Side-chain changes in an antibody Fv directed at the SARM1 SAM domain

The target was a SAM domain of human SARM1, an NAD(+) hydrolase involved in axon degeneration. The site was largely helical, mixing basic and acidic side chains with a few hydrophobic ones.

Target sequence: WKEAEVQTWLQQIGFSKYCESFREQQVDGDLLLRLTEEELQTDLGMKSGITRKRFFRELTELKTF

Starting Fv: VH: QVQLVQSGAEVKKPGASVKVSCKAFGYTFTSHFLHWVRQAPGQGLEWVGWINPKNGETNYAQKFQGRVTMTRDTSISTAYMELSRLRSDDTAVYYCARLDLDGDDEDGGDYWGQGTMVTVSS VL: DIQMTQSPSSVSASVGDRVTIACRASQSIYDYLNWYQQRPGKAPQLLIYATSYLQSGVPSRFSGSGSGTDFTLTINSLQPEDFATYYCQQHRYDIVTFGGGTKLEIK

In silico complex, binder last:
Amino acid sequence: WKEAEVQTWLQQIGFSKYCESFREQQVDGDLLLRLTEEELQTDLGMKSGITRKRFFRELTELKTF
Amino acid sequence: QVQLVQSGAEVKKPGASVKVSCKAFGYTFTSHFLHWVRQAPGQGLEWVGWINPKNGETNYAQKFQGRVTMTRDTSISTAYMELSRLRSDDTAVYYCARLDLDGDDEDGGDYWGQGTMVTVSS
Amino acid sequence: DIQMTQSPSSVSASVGDRVTIACRASQSIYDYLNWYQQRPGKAPQLLIYATSYLQSGVPSRFSGSGSGTDFTLTINSLQPEDFATYYCQQHRYDIVTFGGGTKLEIK
């Protein structure tokens, strides 16, 4: 995936509030699959543990499809 | 303290447009999405859409696609919702709100404007 | 779009009663379900987020449960200030949907 596909996916799963931070960090499909919980919190602005858990659940669903 | 202050009540005829404003106080205006939610008299809550004030990006409920436009002016920390081709069933209180959908705003929680009554009658 | 069906549409109860309100999504929303309380003449207030987490300042007599498509708000030992309208709200997709509301009235 390129950055544009990552942006579209974020919108589809209801994470539009994070689209700008992902864009600023130039997150593409390869980086998306390697993101750690710490990077989500510190670099991408996902302050809540619940939100990060939801992110990884959505990412897991994406991988299995 | 976070506060959202809306423009005053409007009375409009069918076919007209209305533009409601929402001025934000007590936080960095571009740091949070703003949502618009309406409530017809005696009825439930209906989400209209959101705007990202930082870049102007919007998302609208399908029912309002093509009739609603959300904008903002970051220089005065103000968001706007314009609804066109008004009809009598658009009569409602229109709220702007900073919704904490994920429970992740430690300074916050939800903040709602006082509401703006829009009445559409012939 | 996701439909949110809320039941009952109204309920009449006495102070001290236990009240249960149901909400059903037309498709799975995982735990992306919030509950709002609206008192007459007031804007709605967030009560519960992520299905079961109480917003700061919300009394422990409120609880939420469920997952996927079926969700429940429970009020134990109803107090006079709890007479209001309650809305469920989903936000999993890039849209927000409210349930139709449940009006809790004093018997």

Residues were numbered sequentially along each chain, not by an antibody scheme. All structures and binding effects were predicted, and none was measured.

Initially, the heavy chain formed salt bridges with target K17, E20 and R54. The light chain lay against target F15 and I50 and paired with the charges of target R54, R57, E58 and E61. Each candidate carried one change to the best design so far, termed the incumbent.

1. Light-chain R92K altered a CDR-L3 arginine that bridged to target E58 and E61 and shared a backbone hydrogen bond with target G14. In summary, the change was predicted to be neutral and was not kept. Lysine retained only the E58 salt bridge, suggesting that the positive charge mattered more than arginine's additional contacts.

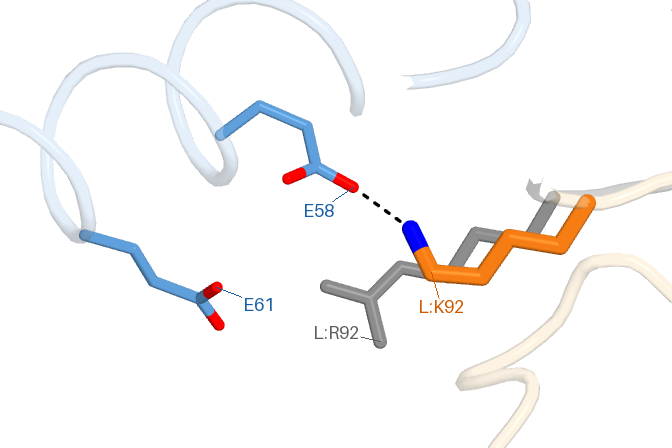
Light-chain R92K beside target E58 and E61, with the old side chain gray, the new one orange and target residues blue. Dashes in these pictures mark polar contacts in a single prediction; the description keeps to bonds found in a majority of the models.

2. Light-chain S52D placed an acid at a CDR-L2 position with no lasting target contact. With it, the binder was predicted to be on par with the incumbent, which was retained. Aspartate also stayed clear of the target, probably leaving its charge without a partner.

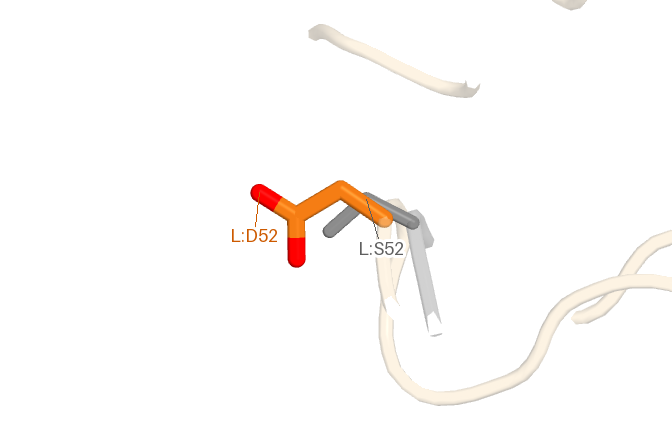
Light-chain S52D, with no target residue near enough to draw.

3. Light-chain Y49M replaced a framework tyrosine that grazed target I50. The variant was expected to keep roughly the incumbent's affinity and was not adopted. The methionine could not be placed reliably, so its contacts offered no explanation.

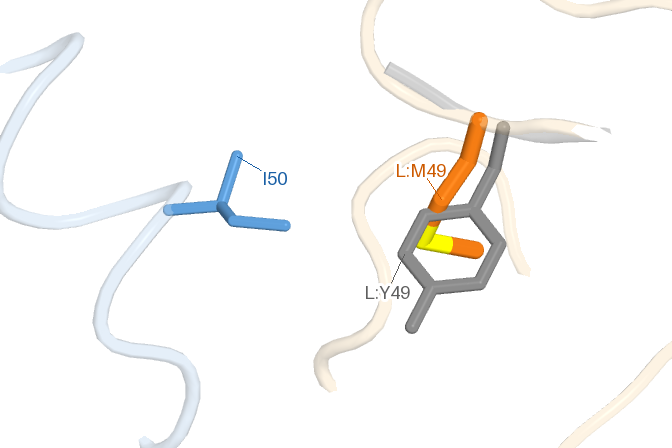
Light-chain Y49M with target I50.

4. Light-chain D94G removed a CDR-L3 side chain that rested on target Q11 and hydrogen-bonded to target S16. Per the model, it probably raised affinity, and it was carried forward. Glycine bonded to target Q11 backbone to backbone, and light-chain Y32 gained a hydrogen bond to the target I13 backbone. Glycine's flexibility may have let the loop settle closer.

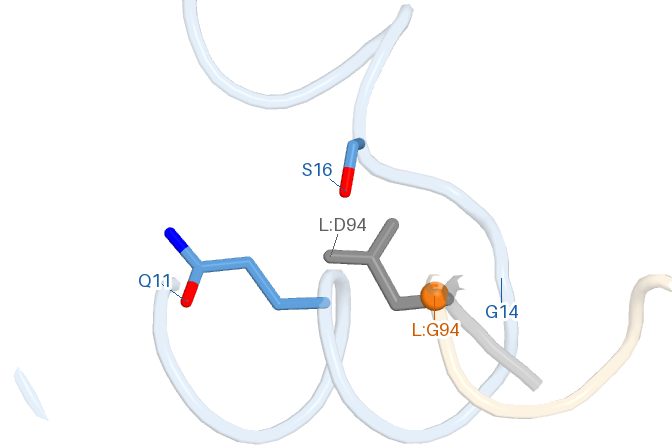
Light-chain D94G with target Q11, G14 and S16.

5. Heavy-chain G103L added a side chain at a CDR-H3 position that had no persistent target contact. Next to the incumbent, the variant was predicted to bind far better, and it took over. Leucine packed against target I50, while heavy-chain D102 gained contacts with target K17 and T51, and heavy-chain D104 with target Y18. Both hydrophobic burial and a repositioned loop may have contributed in this background.

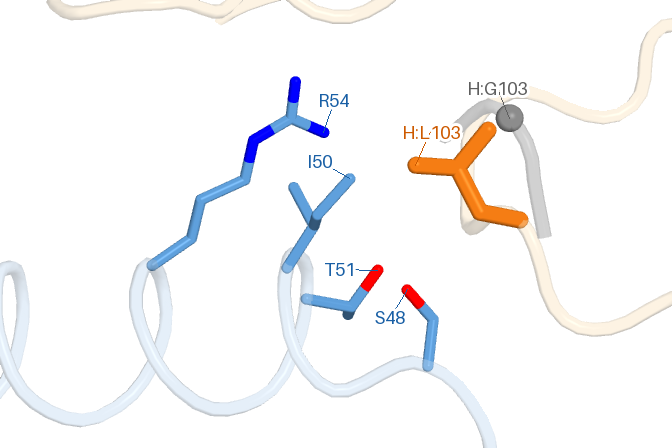
Heavy-chain G103L with target S48, I50, T51 and R54.

6. Light-chain T51V exchanged a hydroxyl for a methyl group at a CDR-L2 position lacking stable target contact. The computed result was a neutral change, and threonine stayed. Valine did not engage the target either, consistent with a similarly sized substitution outside the interface.

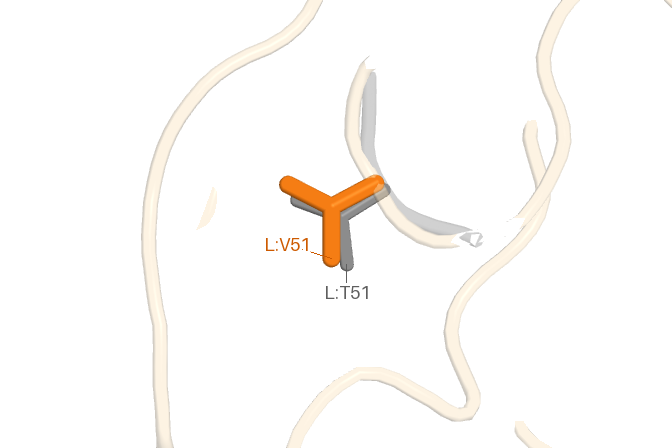
Light-chain T51V, with no target residue within drawing range.

7. Heavy-chain L103H replaced the leucine lying against target I50. The resulting binder was predicted to be far poorer than the incumbent and was discarded. Histidine only brushed target S48, and heavy-chain D102 and D104 both lost salt bridges to target K17. The polar ring apparently suited the hydrophobic spot poorly and disturbed its neighbours.

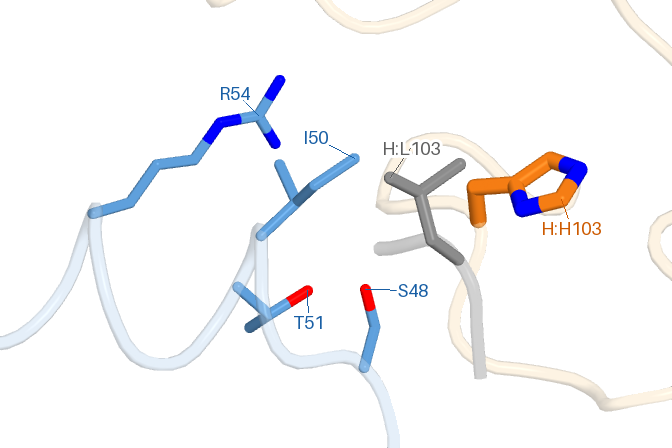
Heavy-chain L103H with target S48, I50, T51 and R54.

8. Light-chain H91D altered a CDR-L3 histidine in marginal contact with target R54. The variant was expected to lose much affinity and was rejected. Despite its complementary charge, aspartate formed no salt bridge with that arginine. Heavy-chain W50 and K54 lost their respective contacts with target S16 and E20, possibly because the Fv sat differently on the site.

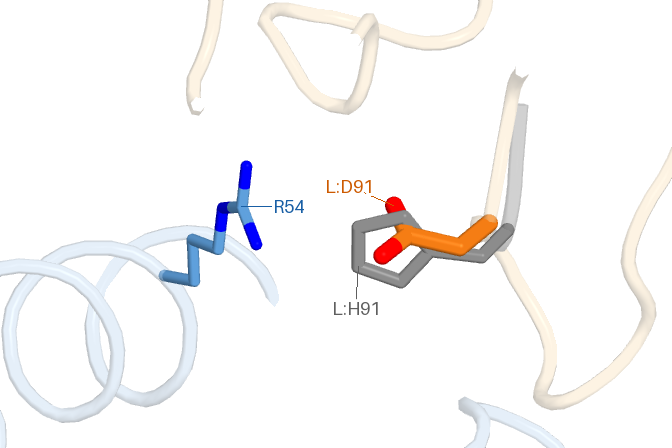
Light-chain H91D with target R54.

9. Light-chain Y30D replaced a CDR-L1 tyrosine that lay against target R57 and E61 and hydrogen-bonded to the latter. According to the model, it probably boosted affinity, and the candidate became the incumbent. Aspartate stayed against target R57 and added a salt bridge to it. This pairing seemingly outweighed the lost tyrosine contacts and the nearby negative charge of target E58.

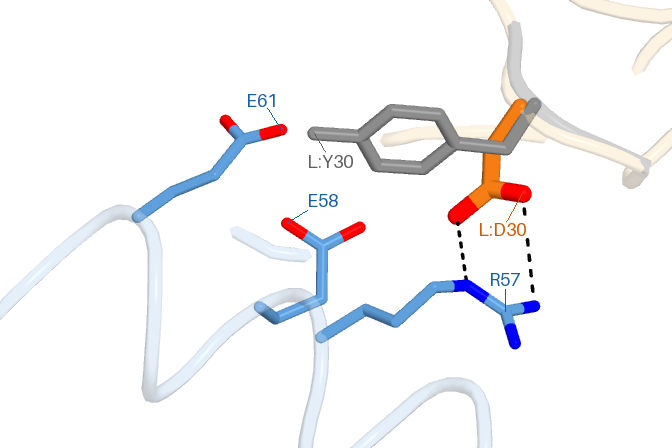
Light-chain Y30D with target R57, E58 and E61.

10. Heavy-chain W50L shrank a CDR-H2 residue resting on target S16. Beside the incumbent, the variant was predicted to bind about equally well, and tryptophan was kept. Leucine made no lasting target contact, and heavy-chain F33 also parted from target S16, suggesting that packing on this serine contributed little.

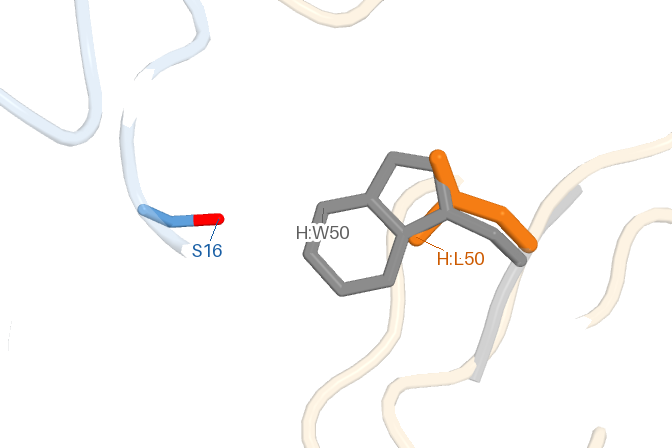
Heavy-chain W50L with target S16.

11. Heavy-chain L103Y put an aromatic ring in place of the leucine covering target I50. The prediction amounted to a setback, so leucine remained. Tyrosine merely skimmed target S48, and the salt bridge to target K17 passed from heavy-chain D104 to heavy-chain D105. The larger side chain probably could not occupy leucine's place and rearranged the loop.

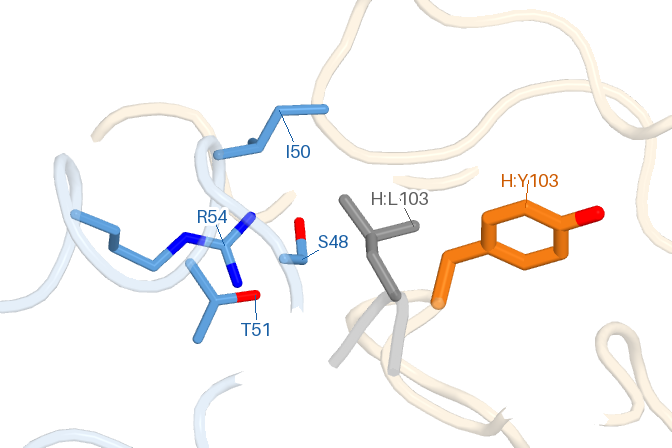
Heavy-chain L103Y with target S48, I50, T51 and R54.

12. Heavy-chain L103G restored the starting glycine, removing the side chain that met target I50. This binder was predicted to be roughly level with the incumbent, which stood. Glycine made no sustained contact, but new salt bridges from heavy-chain D102 to target R54 and heavy-chain E57 to target R23 may have compensated. The contacts did not fully explain the contrast with candidate 5, although light-chain Y30D had since been added.

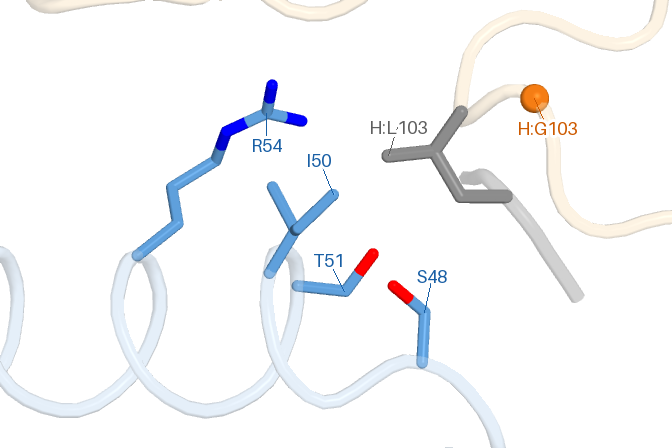
Heavy-chain L103G with target S48, I50, T51 and R54.

13. Light-chain H91Y enlarged the histidine that lightly touched target R54. A large loss of affinity was predicted, and the change was dropped. Tyrosine packed against that arginine and hydrogen-bonded to it, but heavy-chain D104 lost its packing on target Y18 and K47. Since aspartate had also disrupted heavy-chain contacts, histidine here may have helped to position the heavy-chain loops.

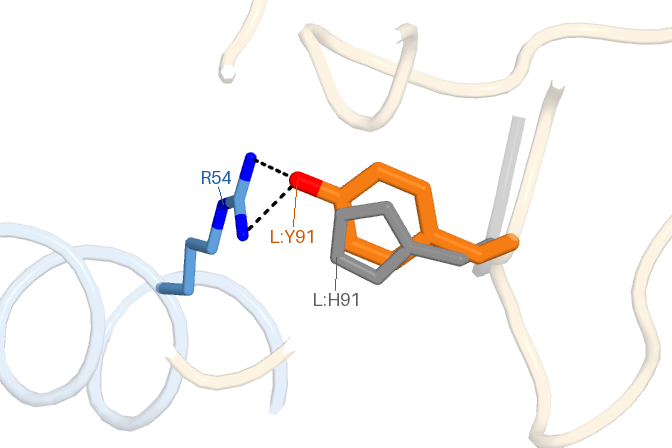
Light-chain H91Y with target R54.

14. Heavy-chain L103S substituted a small polar residue for the leucine on target I50. Per the model, it probably lowered affinity sharply, and it was not retained. Serine scarcely reached target S48, and heavy-chain D102 lost contacts with target K17 and T51. Glycine had shed those contacts without penalty, so they could not alone explain the result; a polar side chain may have carried its own cost.

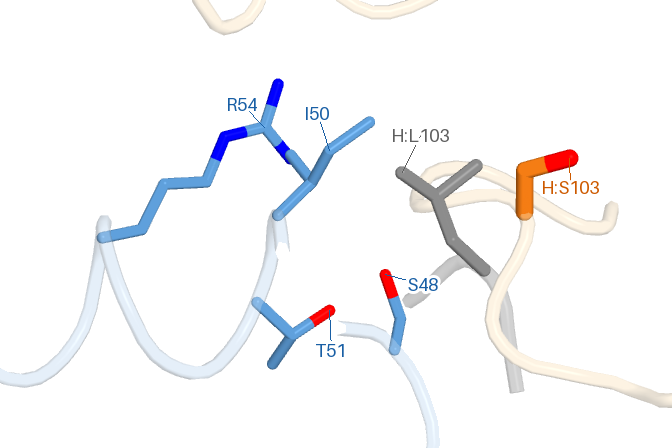
Heavy-chain L103S with target S48, I50, T51 and R54.

15. Heavy-chain D102H altered a CDR-H3 aspartate that lay against target K17 and Y18 and hydrogen-bonded through its backbone to target T51. Relative to the incumbent, the variant was predicted to bind better and was adopted. Histidine kept those contacts, added packing on target F15 and T51, and hydrogen-bonded to the target G14 backbone. Its ring probably filled this partly aromatic surface more completely.

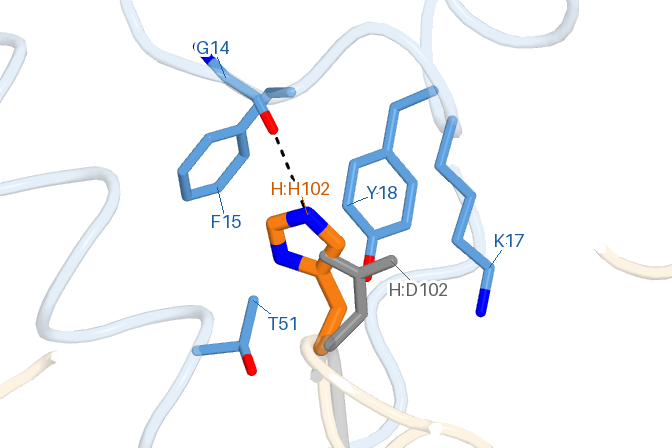
Heavy-chain D102H with target G14, F15, K17, Y18 and T51.

16. Light-chain Y93W enlarged a CDR-L3 aromatic residue seated on target I13. Overall, the change was computed to be neutral, and tyrosine was kept. Tryptophan touched the same isoleucine and found no new partner, so its extra surface apparently added little.

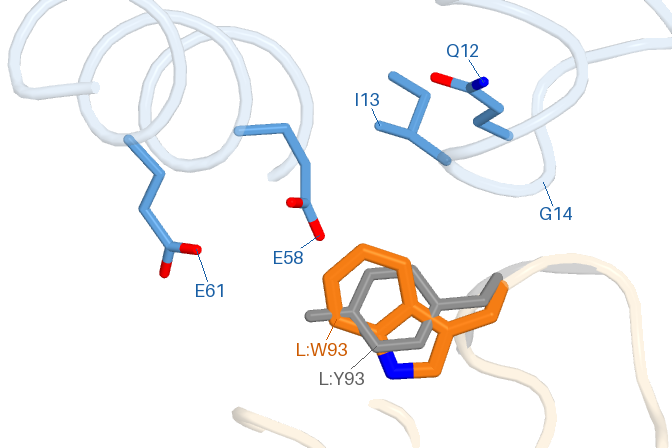
Light-chain Y93W with target Q12, I13, G14, E58 and E61.

The best design was candidate 15, which combined light-chain Y30D and D94G with heavy-chain D102H and G103L. It was predicted to bind far better than the starting Fv, and its interface was modelled with confidence.

Final Fv: VH: QVQLVQSGAEVKKPGASVKVSCKAFGYTFTSHFLHWVRQAPGQGLEWVGWINPKNGETNYAQKFQGRVTMTRDTSISTAYMELSRLRSDDTAVYYCARLDLHLDDEDGGDYWGQGTMVTVSS VL: DIQMTQSPSSVSASVGDRVTIACRASQSIDDYLNWYQQRPGKAPQLLIYATSYLQSGVPSRFSGSGSGTDFTLTINSLQPEDFATYYCQQHRYGIVTFGGGTKLEIK

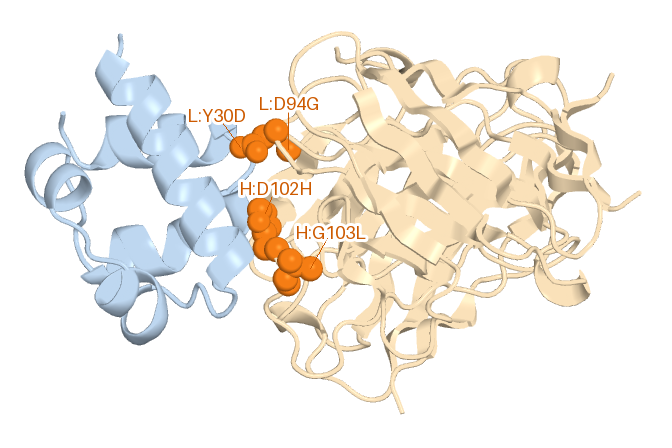
The final complex, with the target pale blue, the binder pale orange and side chains differing from the start as orange spheres.

In the heavy chain, the predictions favored histidine at 102 against target F15, K17 and Y18, alongside the retained acid at 104 pairing with target K17. They also favored leucine at 103 on target I50, although glycine matched it in a later background. In the light chain, they favored an acid at 30 facing target R57 and glycine at 94 beside target Q11, and accepted either arginine or lysine at 92 and either tyrosine or tryptophan at 93. Light-chain D31 and Y32 held target R54, and heavy-chain K54 paired with target E20, but these positions were not varied. The predictions argued against histidine, serine or tyrosine at heavy-chain 103, and against replacing light-chain H91 with an acid or a larger ring, even one that added contacts.